# Designing a minibinder against an Rha family transcriptional regulator

The surface our binder covers on this Rha family transcriptional regulator, from Aquitalea sp. USM4, is mostly helical. It combines leucines, alanines and basic side chains near the N-terminus, a helix running into a loop at mid-chain, and a C-terminal stretch of hydrophobic and acidic residues.

Target: MEPIDKAISLAGNPTRLAKLVGLSQPTVRAWKLREKRIEADNVLKVSAALGYQVTPHELRPDIYPFETDAIPHEFREVLKEGK

Starting binder: MSAEERRRFAERLARAYERVVERSEAREAAGEMRGILREMRRRVRDRELRGYIRILERMARRRLEKADDVAAAGLILMALVVARKLERAYERAQ

In silico complex, binder last:
């Protein structure tokens, strides 16, 4: 499953993800349809809204090259068991 | 703790998430989540899962002072991960 599909699924649907992070639904739909890549400015907010279950690295590995980049330490501890 | 109790925590947390995403009730949902986490901590005996619950309680106290929707949603969805781990632990014990 691609990271953006996982993010949308965790939020519930494209409308819910958009609403949570203050973006338009067409913006999130464009990500879902692979018409546009998630913008750098939106990566951290989207990841945070999902409790980092989709990481900044997964969303934009070109910007966040390490798996734990930009994940607060406390979240890393809770997510660790899933690996 | 029964399978129904474990499912109830996840269902209650899912409803708290709905309060945030559908109604922008981050402060109310965060309070609800903290209460659910406290109940989980009292009833869960597994040392590792208790550790996760305590981390989430601390994060809720530190990060939800302003009750922003992003922070509330993220923490509630993480609490759901822990609640679902409880559910799976019960299933494996059978």
């Amino acid at each position: 499953m691609e990271p953006i599909d996982k993010a949308i699924s965790l939020a519930g649907n494209p409308t819910r993800l958009a609403k949570l992070v203050g973006l338009s639904q067409p913006t999130v739909r464009a990500w879902k349809l692979r018409e546009k890549r998630i913008e750098a400015d939106n990566v951290l907010k989207v990841s945070a809204a999902l409790g980092y279950q989709v990481t900044p690295h997964e969303l934009r590995p070109d910007i966040y090259p390490f798996e734990t980049d930009a994940i607060p330490h406390e979240f890393r501890e809770v997510l660790k068991e899933g690996k | 703790m029964s399978a129904e109790e474990r499912r109830r925590f996840a269902e209650r947390l899912a409803r708290a998430y709905e309060r945030v995403v559908e109604r922008s009730e981050a402060r109310e949902a965060a309070g609800e989540m903290r209460g659910i986490l406290r109940e989980m901590r009292r009833r869960v005996r597994d040392r590792e899962l208790r550790g996760y619950i305590r981390i989430l309680e601390r994060m809720a106290r530190r990060r939800l002072e302003k009750a922003d929707d992003v922070a509330a949603a993220g923490l509630i969805l993480m609490a759901l991960v822990v609640a679902r781990k409880l559910e799976r632990a019960y299933e494996r014990a059978q």

The binder has 94 residues and meets the target through its first, third and fourth helices. All structures and binding changes here are computed predictions, not laboratory measurements. Each round mutates the baseline, the best binder so far, and is judged against it.

1. We begin with V21W+R58H+L77S. Binder Val21 rests on target Arg16 and Leu20, binder Arg58 grazes target Glu74, and binder Leu77 lies against target Leu50. The modelled interaction gets much weaker. Trp21 keeps both partners, but His58 has none and Ser77 only skims target residues 49–51 and Gln53. Helix 1 also loses its bonds to target Ala11 and, through Glu18, to Arg16. Crowding at 21 and a gap at 77 may both contribute.

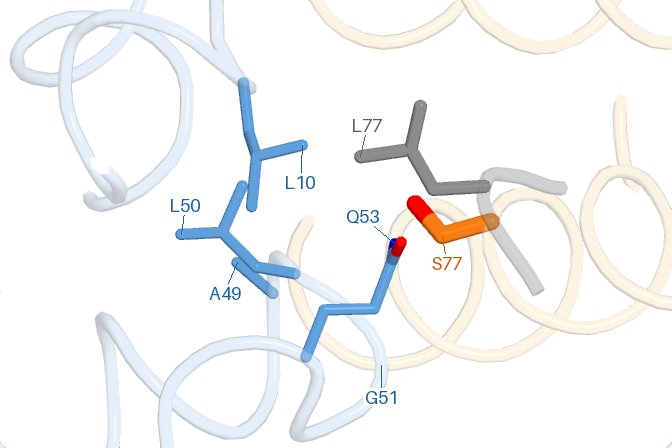
L77S near target Leu50 and Gln53, with the old side chain gray, the new one orange and target residues blue. Only one of the repeated predictions is pictured each time, with dashes for its possible hydrogen bonds; the discussion ignores those that don't recur across predictions.

2. V21Y+E22Y changes two neighbours in helix 1: Val21, on target Arg16 and Leu20, and Glu22, salt-bridged to target Arg16 and Lys19. Predicted affinity is far lower, and the binder cannot be placed reliably. Two large rings replacing a compact residue and an acid probably suit this basic patch poorly.

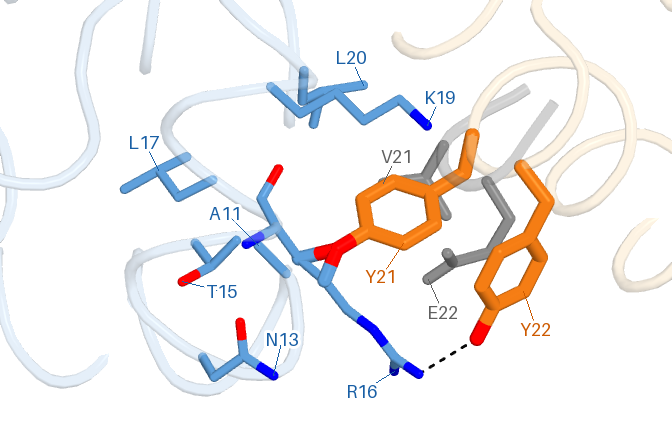
V21Y+E22Y beside target Arg16, Lys19 and Leu20.

3. In L77Q+E91R, binder Leu77 starts against target Leu50, while Glu91 has no lasting target contact. The pair is predicted to strengthen binding and becomes the baseline. Gln77 still leans on target Leu50 and adds hydrogen bonds to target Gln53 and the Leu10 backbone. Arg91 stays clear of the target, so the amide is the likelier cause, though it is not tested alone.

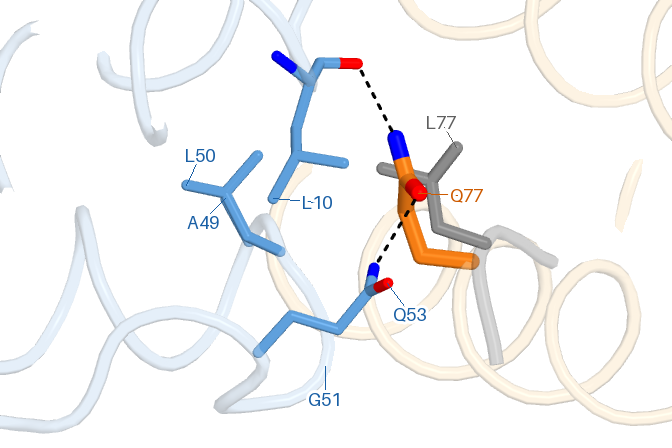
L77Q among target Leu10, Leu50 and Gln53.

4. V21D+Q77F replaces binder Val21, now touching target Arg16, and Gln77, with its two hydrogen bonds and its contact with target Leu50. This variant is predicted to bind far more weakly, with no dependable binding geometry. Phenylalanine cannot make those bonds, and aspartate may be costly to tuck into the interface, even near an arginine.

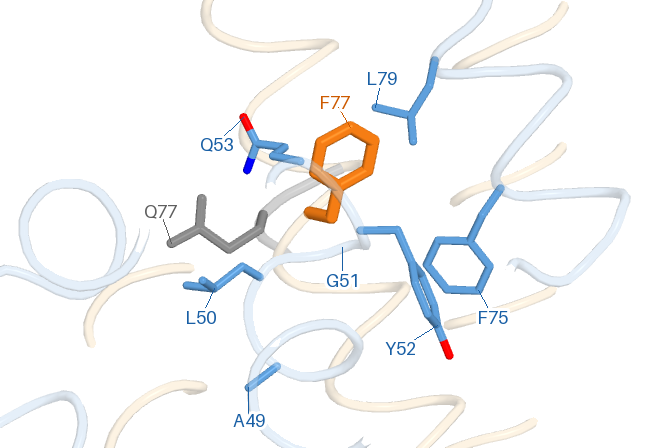
Q77F, overlaid on the baseline pose, near target Leu50 and Gln53.

5. Next comes V70E+G74L in helix 4. Binder Val70 sits on target Val21, Ala48 and Ala49, and binder Gly74 makes a backbone-to-backbone hydrogen bond with target Ala49. The change is predicted to be severely damaging, and the docking becomes uncertain. Glutamate would put a charge on a nonpolar patch, while leucine probably lacks room where the backbones meet.

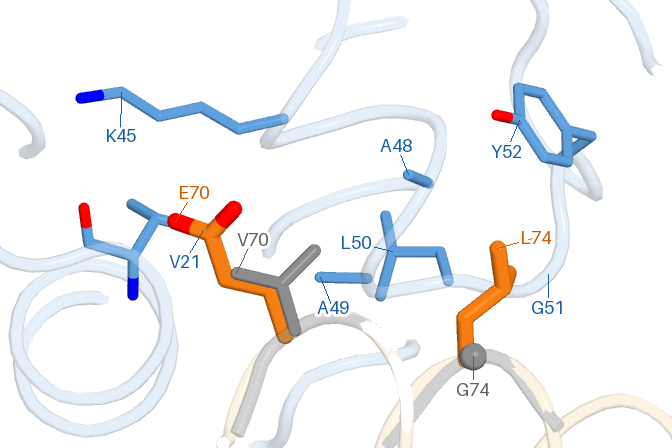
V70E+G74L, overlaid on the baseline pose, near target Val21, Ala48 and Ala49.

6. D69T+A73Q+Q77Y alters binder Asp69, which grazes target Leu20, Ala73, which rests on it, and Gln77, which bonds to target Leu10 and Gln53. Predicted affinity falls steeply, leaving no trustworthy arrangement of the chains. Larger residues at 73 and 77 may hold helix 4 off the surface.

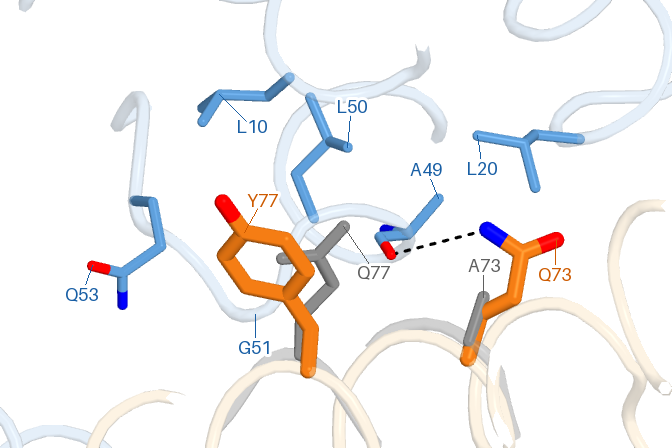
A73Q+Q77Y near target Leu10, Leu20, Leu50 and Gln53.

7. Consider Y52L+L75M. Binder Tyr52 touches target Val78 and hydrogen-bonds to the target Lys80 backbone, while binder Leu75 meets target Phe75. The pair is predicted to be tolerated, with no clear gain, so the baseline stays. Leu52 shifts to target Glu81, and Met75 keeps the contact with the phenylalanine. The tyrosine's hydrogen bond appears dispensable.

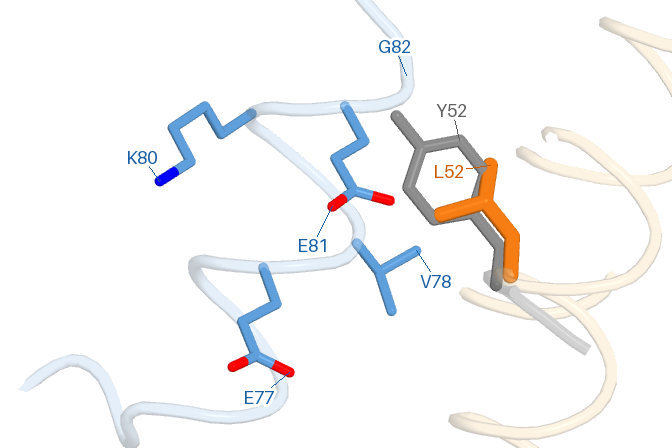
Y52L beside target Val78, Lys80 and Glu81.

8. E18L+E48L removes two binder acids: Glu18, salt-bridged to target Arg16, and Glu48, which brushes target residues 81–83. Predicted affinity is essentially unchanged, and the baseline is kept. Leu18 only grazes the arginine and Leu48 has no stable partner. That salt bridge may add little, perhaps because binder Glu22 also pairs with target Arg16.

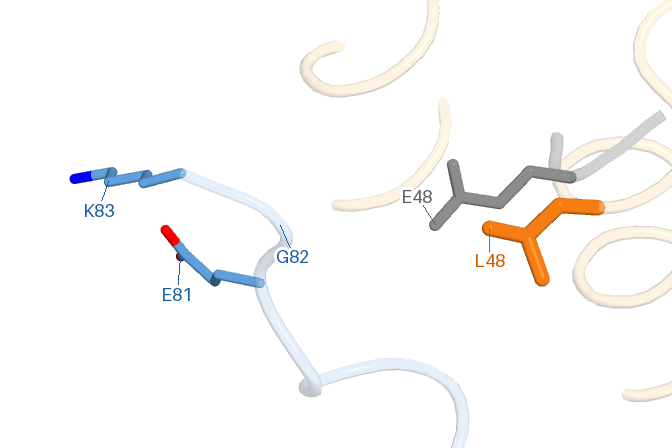
E48L near target Glu81, Gly82 and Lys83.

9. With Y52L+G74L+K85R we change Tyr52, on target Val78 and Lys80, Gly74, bonded to target Ala49, and Lys85, in light contact with target Val78 and Glu81. The modelled interaction gets far weaker and no convincing complex forms. Y52L was tolerated in round 7, whereas G74L recurs from round 5, making bulk at 74 the main suspect.

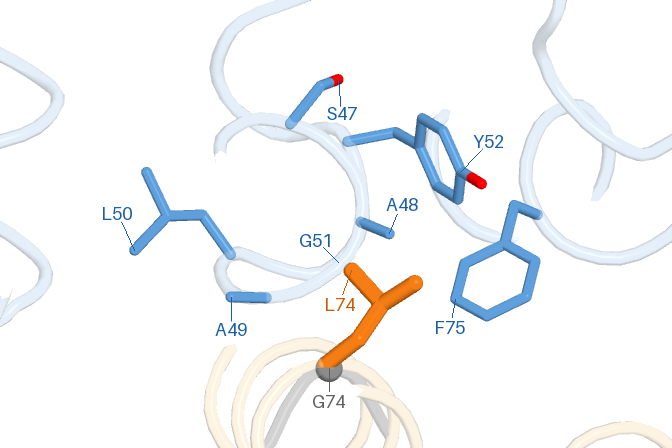
G74L, overlaid on the baseline pose, beside target Ala49, Leu50 and Gly51.

10. R63A+V70M replaces Arg63, salt-bridged to target Glu74, and Val70, on target Val21, Ala48 and Ala49. Together they are predicted to weaken binding greatly. Ala63 no longer reaches the target, and Met70 loses target Ala48. The missing charge pair could matter, as could a long side chain fitting less neatly than valine.

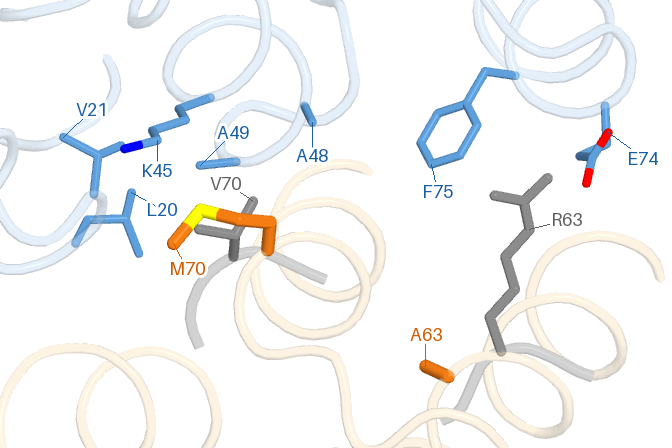
R63A+V70M with target Val21, Ala48, Ala49 and Glu74.

11. In I55V+D69N+M78E, binder Ile55 lies on target Glu74 and Val78, and Asp69 skims target Leu20. Binder Met78 nestles among target Gly51, Phe75, Val78 and Leu79. Predicted affinity is much lower, and the binder's position is unresolved. Burying glutamate in that hydrophobic cluster is a plausible cause, though the other mutations may share it.

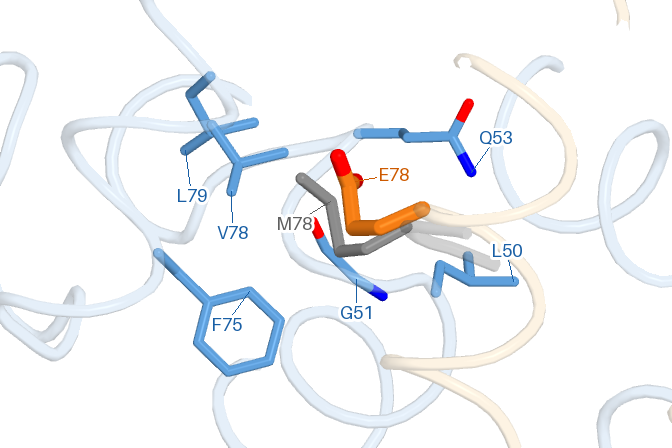
M78E among target Gly51, Phe75, Val78 and Leu79.

12. E48M+R62Q involves binder Glu48, just brushing target residues 81–83, and Arg62, which has no persistent target contact in this baseline. The variant is predicted to bind more weakly. Met48 finds no partner and Gln62 only grazes target Glu74, so the contacts do not explain the loss.

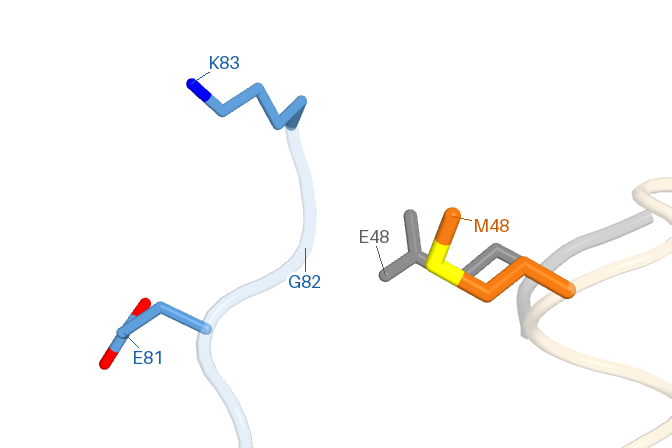
E48M near target Glu81, Gly82 and Lys83.

13. E22Q+M59V+G74S spans three helices. Binder Glu22 bonds to target Arg16 and Lys19, Met59 covers target Glu74 and Phe75, and Gly74 bonds to target Ala49. The modelled interaction gets much weaker. Gln22 loses the salt bridge, Val59 loses target Phe75, and Ser74 bonds to the target Ala48 backbone instead. Bonds from binder Tyr17 and Arg63 also vanish, suggesting that the whole binder shifts.

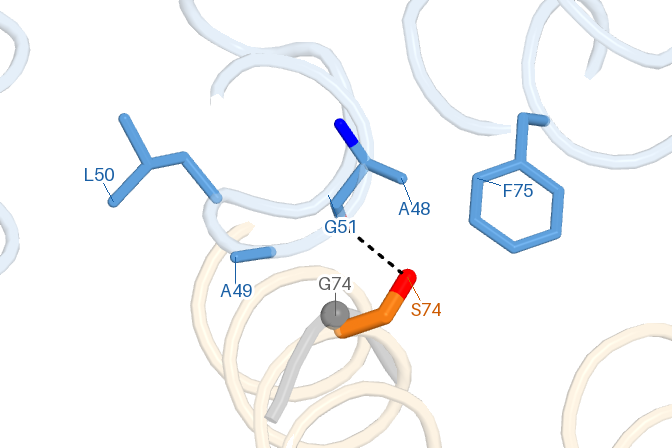
G74S beside target Ala48, Ala49 and Leu50.

14. I55V+D69E shortens Ile55, on target Glu74 and Val78, and lengthens Asp69, at the edge of target Leu20. These conservative swaps are predicted to be highly damaging. Val55 loses target Val78, Glu69 merely brushes target Lys19 and Leu20, and binder Arg63 loses its salt bridge. Isoleucine's extra carbon may matter, but an effect at 69 cannot be excluded.

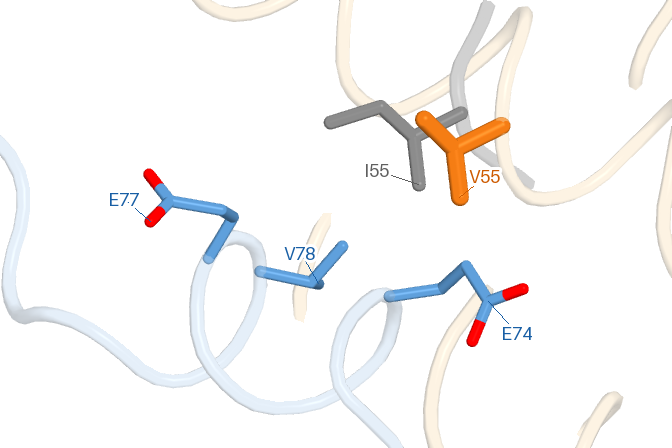
I55V near target Glu74, Glu77 and Val78.

15. R63H+V70S again changes the arginine paired with target Glu74 and the valine on target Val21, Ala48 and Ala49. Predicted affinity drops sharply. His63 holds no target contact, and Ser70 only skims target Leu20 and the alanines. Serine probably covers this nonpolar patch poorly, but as in round 10, the two positions cannot be separated.

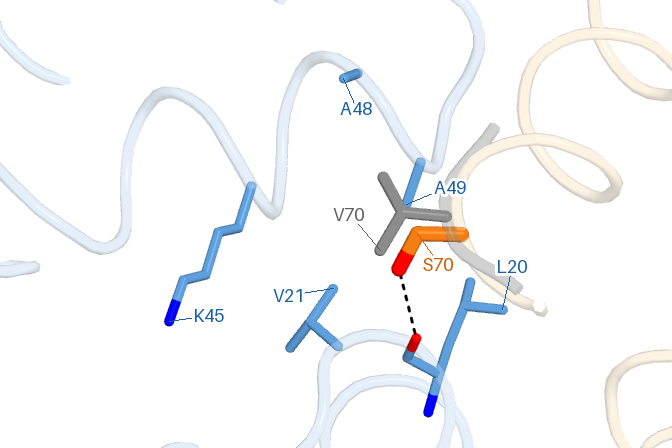
V70S near target Leu20, Val21, Ala48 and Ala49.

16. V21S+Y52F modifies binder Val21, on target Arg16, and Tyr52, on target Val78 and Lys80. The pair is predicted to weaken binding. Ser21 touches target Arg16 and Leu20, Phe52 touches target Val78 and Glu81, and binder Glu18 loses its salt bridge. Since position 52 lost its hydrogen bond harmlessly in round 7, the serine is the likelier cause.

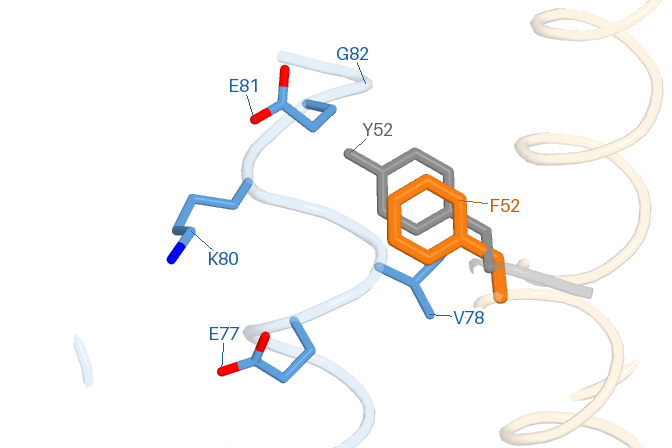
Y52F beside target Val78, Lys80 and Glu81.

17. Take I36V+Y52N+M78L. Binder Ile36 has no stable target contact, Tyr52 meets target Val78 and Lys80, and Met78 sits among target Gly51, Phe75, Val78 and Leu79. The modelled interaction gets stronger, and all three mutations enter the baseline. Val36 stays off the target, Asn52 keeps target Val78, and Leu78 holds the three hydrophobic partners. Binder Lys85 gains a hydrogen bond to the target Val78 backbone. Less flexible leucine may fit the cluster better, though credit cannot be divided.

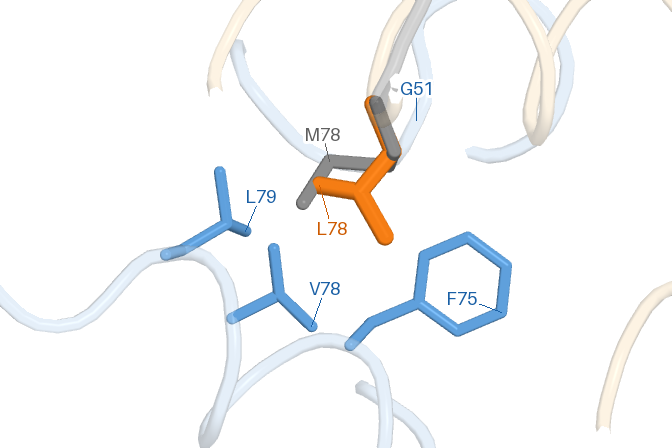
M78L among target Gly51, Phe75, Val78 and Leu79.

18. G35R+M59H changes Gly35, which does not engage the target, and Met59, lying across target Glu74 and Phe75. This variant is predicted to bind more tightly and becomes the baseline. His59 keeps target Phe75 and hydrogen-bonds to target Glu74, as binder Arg62 and Arg63 give up their salt bridges to it. Binder Leu56 now reaches target Val78. A polar ring plausibly suits adjacent acidic and aromatic partners, while Arg35, still without target contact, might stabilize helix 2.

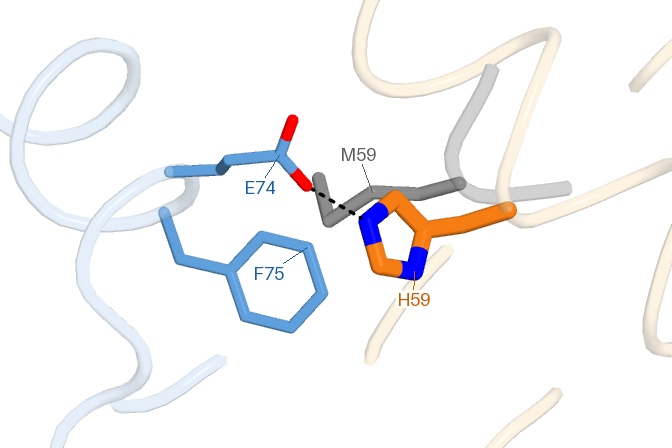
M59H beside target Glu74 and Phe75.

19. E18Q+E48Q neutralizes Glu18, paired with target Arg16, and Glu48, which grazes target Glu81. Predicted affinity is lower, so the baseline stands. Gln18 lets go of the target, Gln48 keeps its faint contact, and binder Glu22 loses its salt bridge to target Lys19. Both acids were dispensable in round 8, so their removal alone is an incomplete explanation.

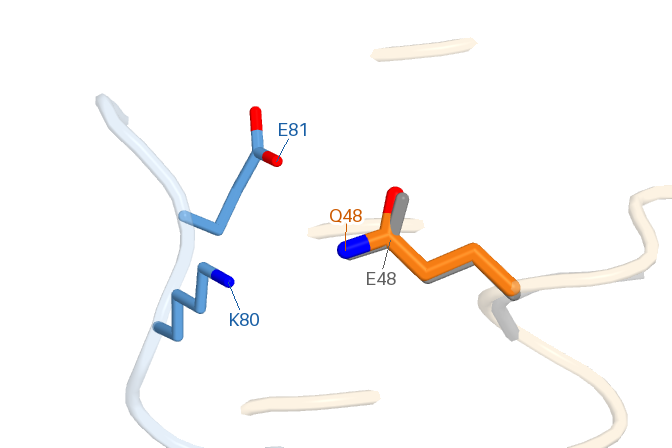
E48Q near target Lys80 and Glu81.

The best design is the round 18 baseline, carrying G35R+I36V+Y52N+M59H+L77Q+M78L+E91R. Its interface is modelled with confidence, and it is predicted to bind far more tightly than the starting binder.

Final binder: MSAEERRRFAERLARAYERVVERSEAREAAGEMRRVLREMRRRVRDRELRGNIRILERHARRRLEKADDVAAAGLIQLALVVARKLERAYRRAQ

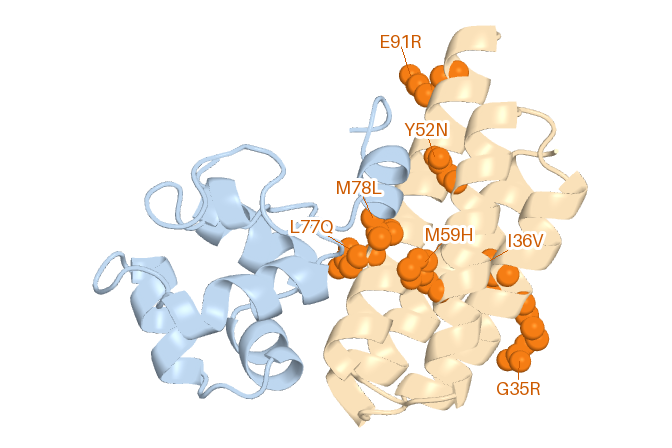
The final complex, with the target pale blue, the binder pale orange and side chains that differ from the start as orange spheres.

What does this target want? The predictions, all from mutations made in combination, favor a close-fitting helix 4. That means valine at binder position 70 over target Ala48 and Ala49, alanine at 73 against target Leu20, and glycine at 74 where the backbones meet. Glutamine at 77 supplies hydrogen bonds to target Leu10 and Gln53, and leucine at 78 fills the cluster of target Phe75, Val78 and Leu79.

On helix 3, they favor isoleucine at 55 against target Val78 and histidine at 59 between target Glu74 and Phe75. On helix 1, they favor compact Val21 and acidic Glu22 facing target Arg16 and Lys19, with Tyr17 bonded to the target Ala11 backbone. Binder positions 52 and 75 appear more forgiving.

The predictions argue against any side chain at binder position 74, aromatic rings at 21 or 77, and acids at 21, 70 or 78. Even small changes at 55 and 69 call for caution.